# Side-chain substitutions in a nanobody against a MaoC family dehydratase

Target, a MaoC family dehydratase from Hyphomicrobiales: MYQVGHEFSKPYVFTAENIRRFAEEAGDDNPYHRDETKAAASRFGGIIASGPHMSAVLMAVCASSMAGKRDGVGLDFNFRFIKAIPAGTSTSLAWTVTGIEPHAGLKGDLVTLDGRIVDEAGKVYVTCQARTVVWPDKAGV

Starting nanobody: DVQLQASGGGSVQAGGSLRLSCVASQNIYSFAVTGWYRQVPGSQRERVALILAGRIIYAGSVEGRFTISRDNAKNSIYLQMNNLKPEDSAVYYCRANSVREYWGQGTQVTVSS

Predicted complex (target, then binder):
Amino acid sequence: MYQVGHEFSKPYVFTAENIRRFAEEAGDDNPYHRDETKAAASRFGGIIASGPHMSAVLMAVCASSMAGKRDGVGLDFNFRFIKAIPAGTSTSLAWTVTGIEPHAGLKGDLVTLDGRIVDEAGKVYVTCQARTVVWPDKAGV
Amino acid sequence: DVQLQASGGGSVQAGGSLRLSCVASQNIYSFAVTGWYRQVPGSQRERVALILAGRIIYAGSVEGRFTISRDNAKNSIYLQMNNLKPEDSAVYYCRANSVREYWGQGTQVTVSS
């Protein structure tokens, strides 16, 4: 239920395999997501997750929070990539509702959220500020 | 500019309880990570308890004895410390982190045998 302070999250492990698979699907040719030898020689010392991969999995948690309850759309997502995520990192993909107000133009609720990717040591890899619109239940549409 | 103010430390005998408080100057729920760390002289700060957006993580040495909580309306986090042991003696620091990291000034906890 959406109210200010409401939180939801999903555990997610970035593995060399899922990083490579996402890069292949996206057409991302950067060797730091695919080539263990070149990544090991890089400043990162190994495979790292791509920005699009990190963005996609974090956004998906936000989108899934709406599924089957209310219609909703994302308006914007503003990501900050703070630290590279090495392959093998266990994370939490998490969101907090920070504001709710009427959206007159779309006749729904404007919901603002803060998203982040963090680990159990308290390290912050990504933050995101998001605005979405959600509507009343589908029976009234 | 965020300020964190920790309080609630003191001296107790082993088996006793203390509750630490940390008040933030801004909305506490907007930080990606909030929690408590502790430090004894000559050592690095160690994690005691963290709130990670829907998850709570404790150091193994305090699990079952300490409880972290957050009150968004008061912009505060708390650490309820029960069944205190002499090895819990330390300066306790609250932390709030997102893009930038902020620390409270620390509060001393002393547990005597």

The site lay across the target's β-strands and an adjoining loop. The nanobody's CDR1 rested on the target's Val4, Thr96, Thr98, Arg116, Val118 and Val124. CDR2 met target Glu7, Ser9 and Glu120, while CDR3 reached target Ile82 and Gly122. Numbering is sequential along each chain and follows no antibody scheme.

All structures and binding outcomes here were computed, not measured. Each variant was made from, and compared with, the best design so far, called the baseline.

## Glycine in place of Val99

Glycine at this CDR3 position gave a predicted gain and entered the baseline. Valine had rested against target Ile82, whereas glycine only grazed Ile82 and Thr127. The reduced contact did not explain the gain, but the loop may have benefited from less bulk or a freer backbone.

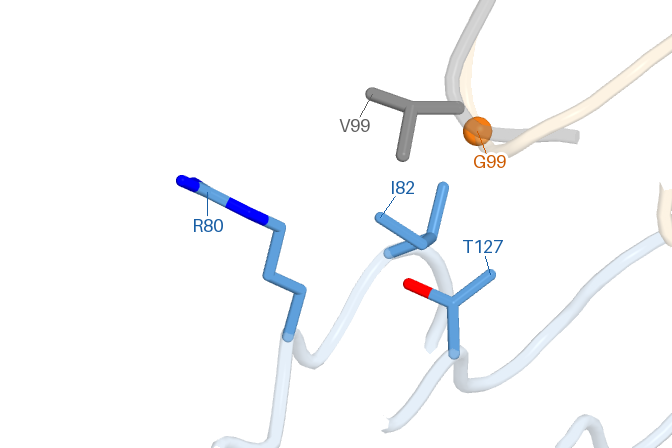
Binder Val99 (old side chain, gray) and Gly99 (new, orange), with target Arg80, Ile82 and Thr127 (blue). Each close-up shows one of several predicted models, with close polar atoms joined by dashes; some don't hold up in repeat predictions, and the text doesn't count them.

## Tyrosine in place of Ser30, phenylalanine in place of Arg55

This pair ranked far lower and was dropped. In CDR1, Ser30 had brushed target Asp114, and in CDR2, Arg55 had formed a salt bridge with target Glu120. The variant could not be placed reliably. Phenylalanine cannot sustain a salt bridge, a plausible cost, although the bulky tyrosine may have contributed.

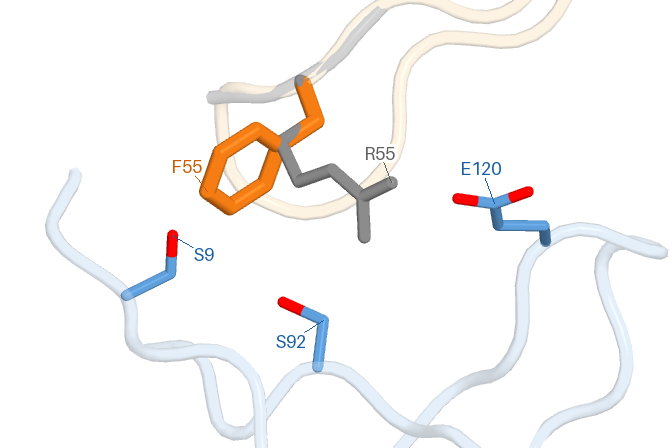
Phenylalanine in place of Arg55, overlaid on the earlier pose, with target Ser9, Ser92 and Glu120.

## Arginine in place of Ser30, phenylalanine in place of Val33

Predicted binding was greatly reduced by these two CDR1 substitutions, and the baseline stood. Ser30 had made little contact, but Val33 had fitted against target Gly122 and Val124, where an aromatic ring may have lacked room. With no dependable pose, the two effects could not be separated.

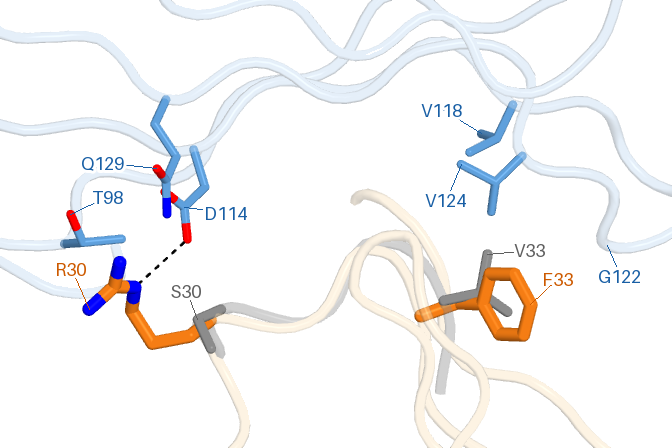
Arginine and phenylalanine in place of Ser30 and Val33, with target Asp114, Gly122 and Val124.

## Proline in place of Ile57, asparagine in place of Ser98

The variant ranked higher, and both substitutions were carried forward. In CDR2, proline only skimmed target Glu120, against which isoleucine had packed, and binder Leu52 now leaned on that glutamate. In CDR3, asparagine kept serine's faint contact with target Thr127 and added another with Arg80. Binder Gly54 lost its backbone hydrogen bond to target Glu7. Proline may have favored a useful backbone shape, but neither substitution was made alone.

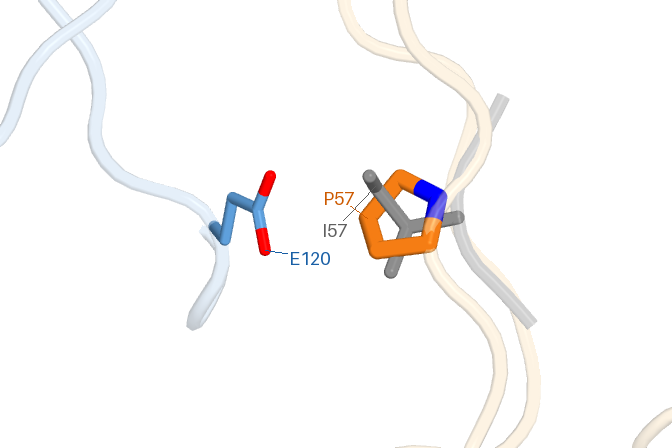
Proline in place of Ile57, with target Glu120.

## Arginine in place of Ser30, methionine in place of Phe31

A large predicted gain made this pair part of the baseline. Serine had scarcely reached target Thr98 and Asp114, whereas the longer, positively charged arginine lay against the threonine and formed a salt bridge with the aspartate. Phe31 had grazed target Arg116, and methionine found no lasting partner. The contacts suggested arginine as the main contributor, without excluding an indirect effect of methionine on CDR1.

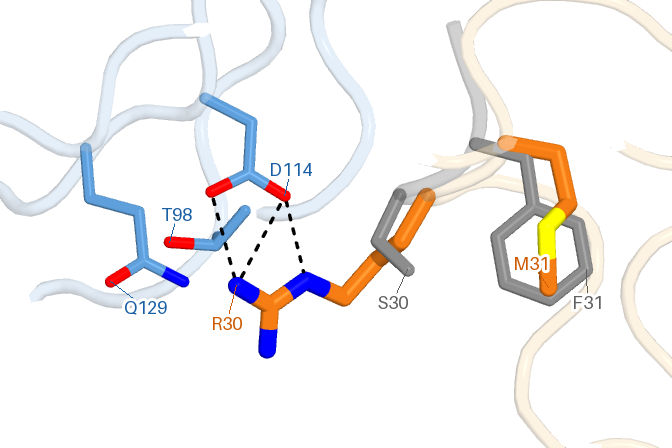
Arginine and methionine in place of Ser30 and Phe31, with target Thr98, Asp114 and Gln129.

## Methionine in place of Leu50, arginine in place of Gly54

These CDR2 substitutions had a strongly negative predicted effect and were not kept. Methionine pressed against target Ala121 and Gly122, which leucine had only brushed. Arginine, like glycine, grazed target Glu7, and it formed no salt bridge there. Elsewhere, binder Val33 gained contact with target Val118, but binder Tyr29 lost its packing against target Gly5 and Thr96, and binder Arg100 approached target Arg80. Lost packing and charge repulsion may have outweighed the additions.

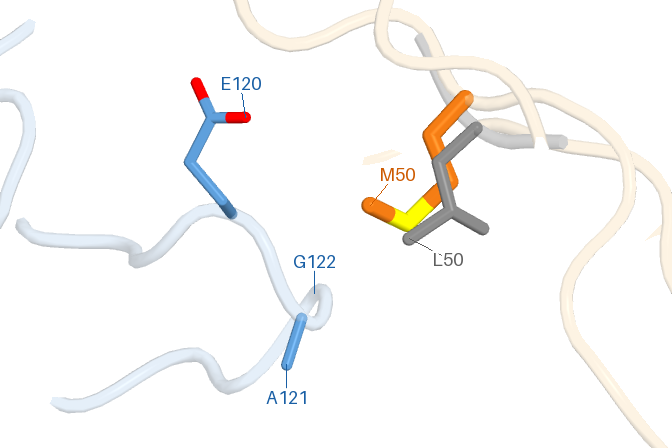
Methionine in place of Leu50, with target Glu120, Ala121 and Gly122.

## Proline in place of Gly54

With proline here, the nanobody was predicted to bind more weakly, so glycine stayed. A light contact with target Glu7 gave way to one with Ser9, and binder Tyr29 again lost packing against target Gly5 and Thr96. Glycine's flexibility in CDR2 may have helped the whole binder to seat itself.

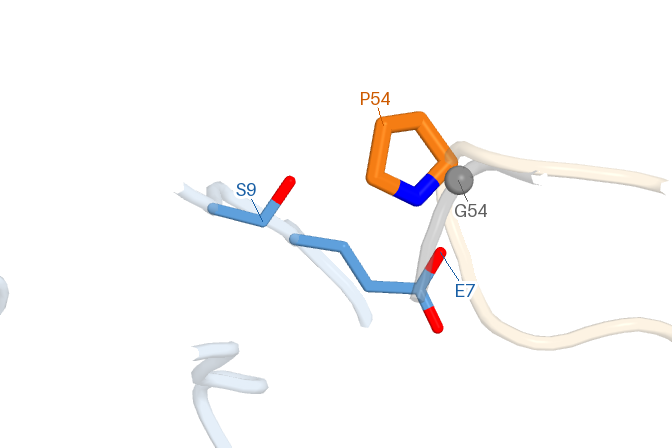
Proline in place of Gly54, with target Glu7 and Ser9.

## Valine in place of Gly99

Restoring valine brought a predicted loss, and glycine was retained. Valine packed against target Arg80 and Thr127, where glycine had only skimmed Ile82 and Thr127, and binder Val33 gained contact with target Val118. As in the first variant, the residue making more contact was the less favored one.

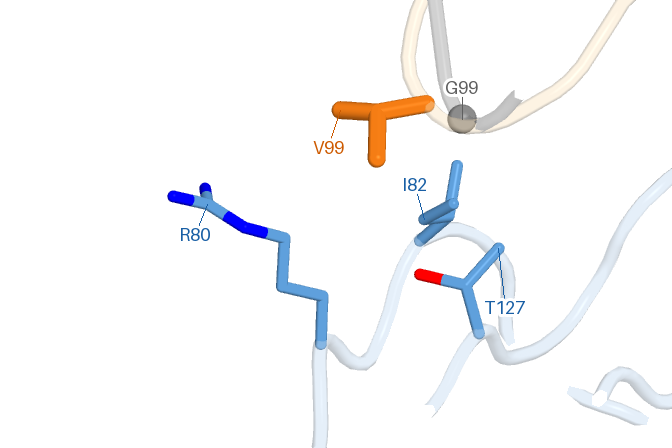
Valine in place of Gly99, with target Arg80, Ile82 and Thr127.

## Isoleucine in place of Pro57, aspartate in place of Gly99

This variant ranked lower and was set aside. Where both old residues had made only light contact, isoleucine packed against target Glu120 and aspartate formed a salt bridge with target Arg80. Binder Gly54 recovered its hydrogen bond to target Glu7, while binder Tyr29 lost packing against target Gly5. These mostly attractive changes did not explain the result; the backbone preferences of proline and glycine may have mattered more.

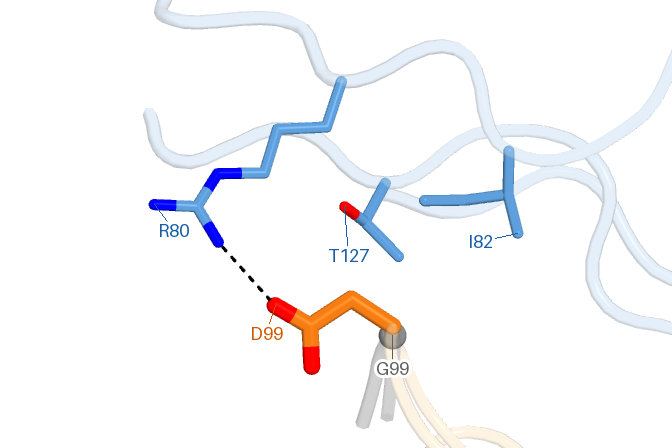
Aspartate in place of Gly99, with target Arg80, Ile82 and Thr127.

## Asparagine in place of Arg30, phenylalanine in place of Val33

The predicted loss from this pair was large, and neither was adopted. No reliable pose emerged. Asparagine, short and neutral, could not reproduce arginine's salt bridge to target Asp114, and phenylalanine may have crowded target Gly122, where valine had rested. Both variants containing Phe33 fared poorly, though each carried a second substitution.

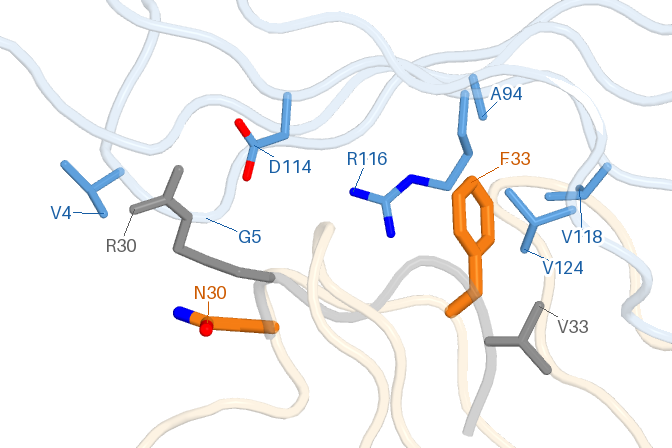
Asparagine and phenylalanine in place of Arg30 and Val33, with target Asp114, Arg116, Val118 and Val124.

## Valine in place of Tyr29

Valine at this CDR1 position reduced predicted binding, so tyrosine remained. The aromatic side chain had spanned target Val4, Gly5, Thr96 and Thr98, whereas valine just reached Gly5 and Thr96. Binder Arg30 added packing against target Asp114, apparently too little to make up for the lost coverage.

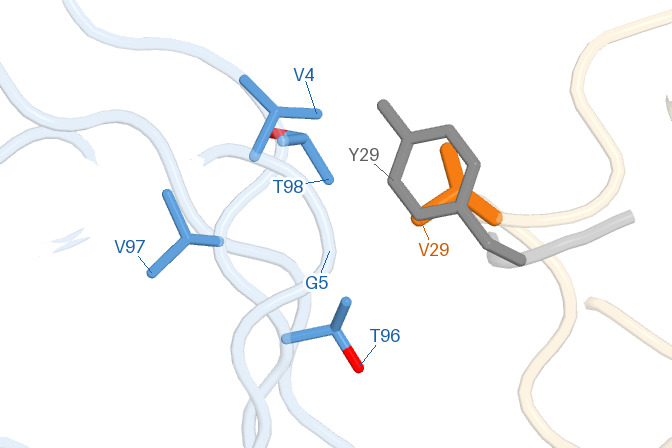
Valine in place of Tyr29, with target Val4, Gly5, Thr96 and Thr98.

## Serine in place of Ala32, leucine in place of Gly99

Together these ranked far lower, leaving the baseline intact. In CDR1, serine kept alanine's contact with target Arg116 but lost the nonpolar Val124. Leucine, unlike glycine, packed against target Arg80 and Thr127. Binder Val33, Tyr37 and Ala53 gained contacts, while binder Tyr29 lost its packing against target Thr96. Added polarity at position 32, bulk at 99, or both may have shifted the fit.

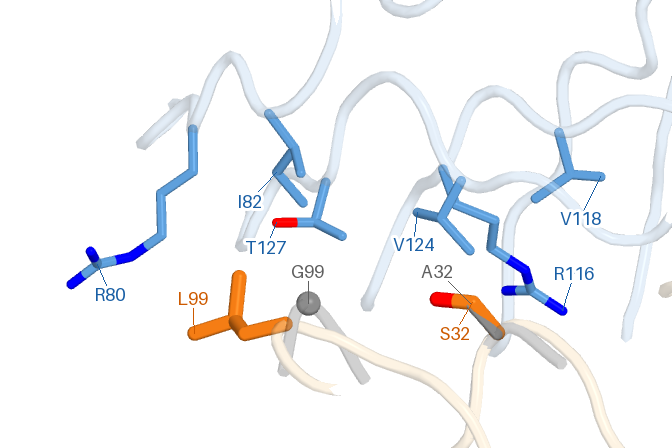
Serine and leucine in place of Ala32 and Gly99, with target Arg80, Arg116, Val124 and Thr127.

## Aspartate in place of Arg30

This charge reversal sharply reduced predicted binding and was discarded. Arginine had lain against target Thr98 and paired with Asp114, but the variant's placement was uncertain. Aspartate would have set one negative charge near another, and the result supported an important role for the original salt bridge.

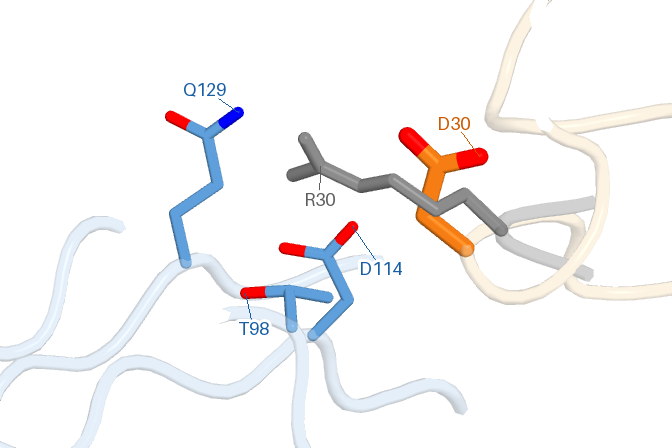
Aspartate in place of Arg30, with target Thr98, Asp114 and Gln129.

## Asparagine in place of Tyr29, lysine in place of Arg30

The variant was predicted to bind much more weakly and was not retained. It had no well-defined pose. Lysine preserved the positive charge that had complemented target Asp114, but asparagine was probably too small to cover tyrosine's patch around target Thr96. Whether lysine alone could stand in for arginine remained unknown.

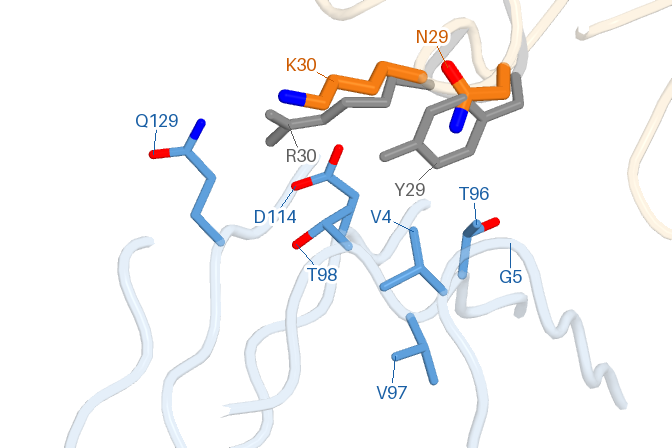
Asparagine and lysine in place of Tyr29 and Arg30, overlaid on the earlier pose, with target Val4, Thr96, Thr98 and Asp114.

## Leucine in place of Asn98

The predicted effect of leucine was strongly negative, so asparagine stayed. Asn98 had only brushed target Thr127, and the variant could not be positioned with confidence, so contacts offered no explanation. CDR3 may have needed a small polar residue here, such as serine or asparagine, to hold its shape.

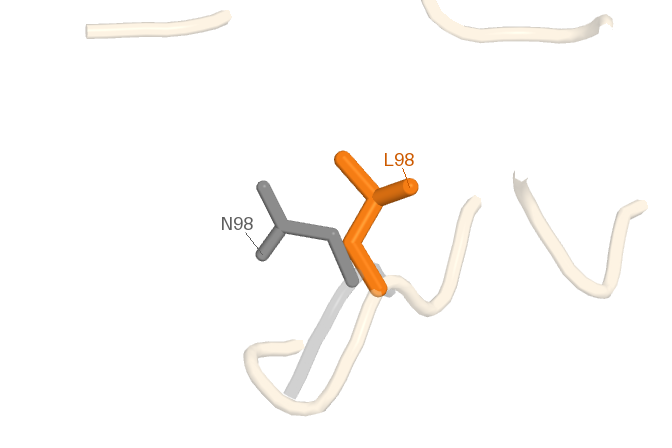
Leucine in place of Asn98, with no target residue near enough to be drawn.

## Leucine in place of Pro57

Leucine ranked lower, and proline was kept. Like isoleucine before it, leucine packed against target Glu120, which proline hardly met. This single substitution suggested that proline's constraint on CDR2 was worth more than nonpolar contact with the glutamate.

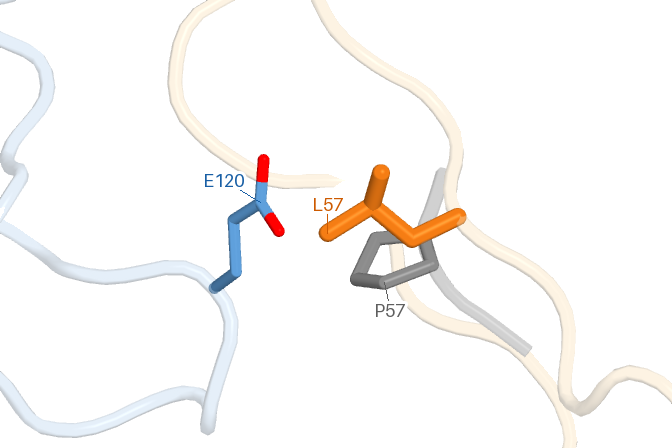
Leucine in place of Pro57, with target Glu120.

## The final design and the target's preferences

The best design was the variant that added Arg30 and Met31 to Pro57, Asn98 and Gly99. It ranked far higher than the starting nanobody, and its interface was predicted with confidence.

Final nanobody: DVQLQASGGGSVQAGGSLRLSCVASQNIYRMAVTGWYRQVPGSQRERVALILAGRIPYAGSVEGRFTISRDNAKNSIYLQMNNLKPEDSAVYYCRANNGREYWGQGTQVTVSS

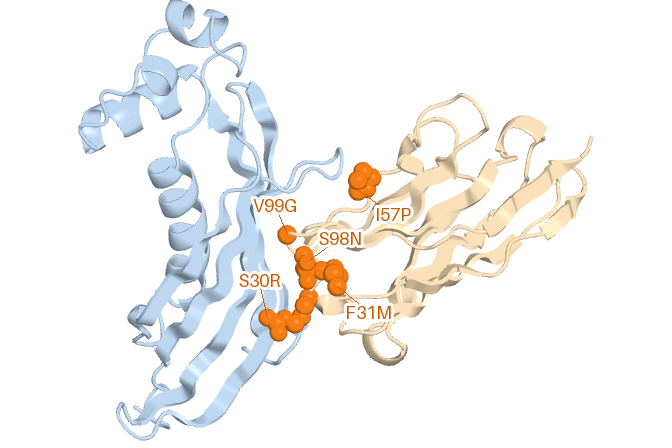
The final complex, with the target pale blue, the binder pale orange and side chains that differ from the start as orange spheres.

In CDR1, the predictions favored a broad aromatic side chain at position 29, covering target Val4, Gly5, Thr96 and Thr98, and arginine at 30, facing target Asp114. Small nonpolar residues at binder positions 32 and 33 appeared to suit target Val124 and Gly122, though neither position was varied alone. Target Glu120 was held by three binder residues: Arg55 through a salt bridge, Leu52 through packing and Arg47 through a hydrogen bond to its backbone. Binder Ala53 and Arg95 added hydrogen bonds to target Ser9 and Gly122, and binder Asn97 rested on target Val124.

At the binder's lightly contacting positions, the predictions favored glycine at 54 and 99, proline at 57 and a small polar residue at 98. They disfavored negative charge at 30, a smaller side chain at 29, leucine at 98 and, less certainly, an aromatic ring at 33 or 55. Variants with larger side chains at 54, 57 or 99 ranked lower even when they made more contact with the target.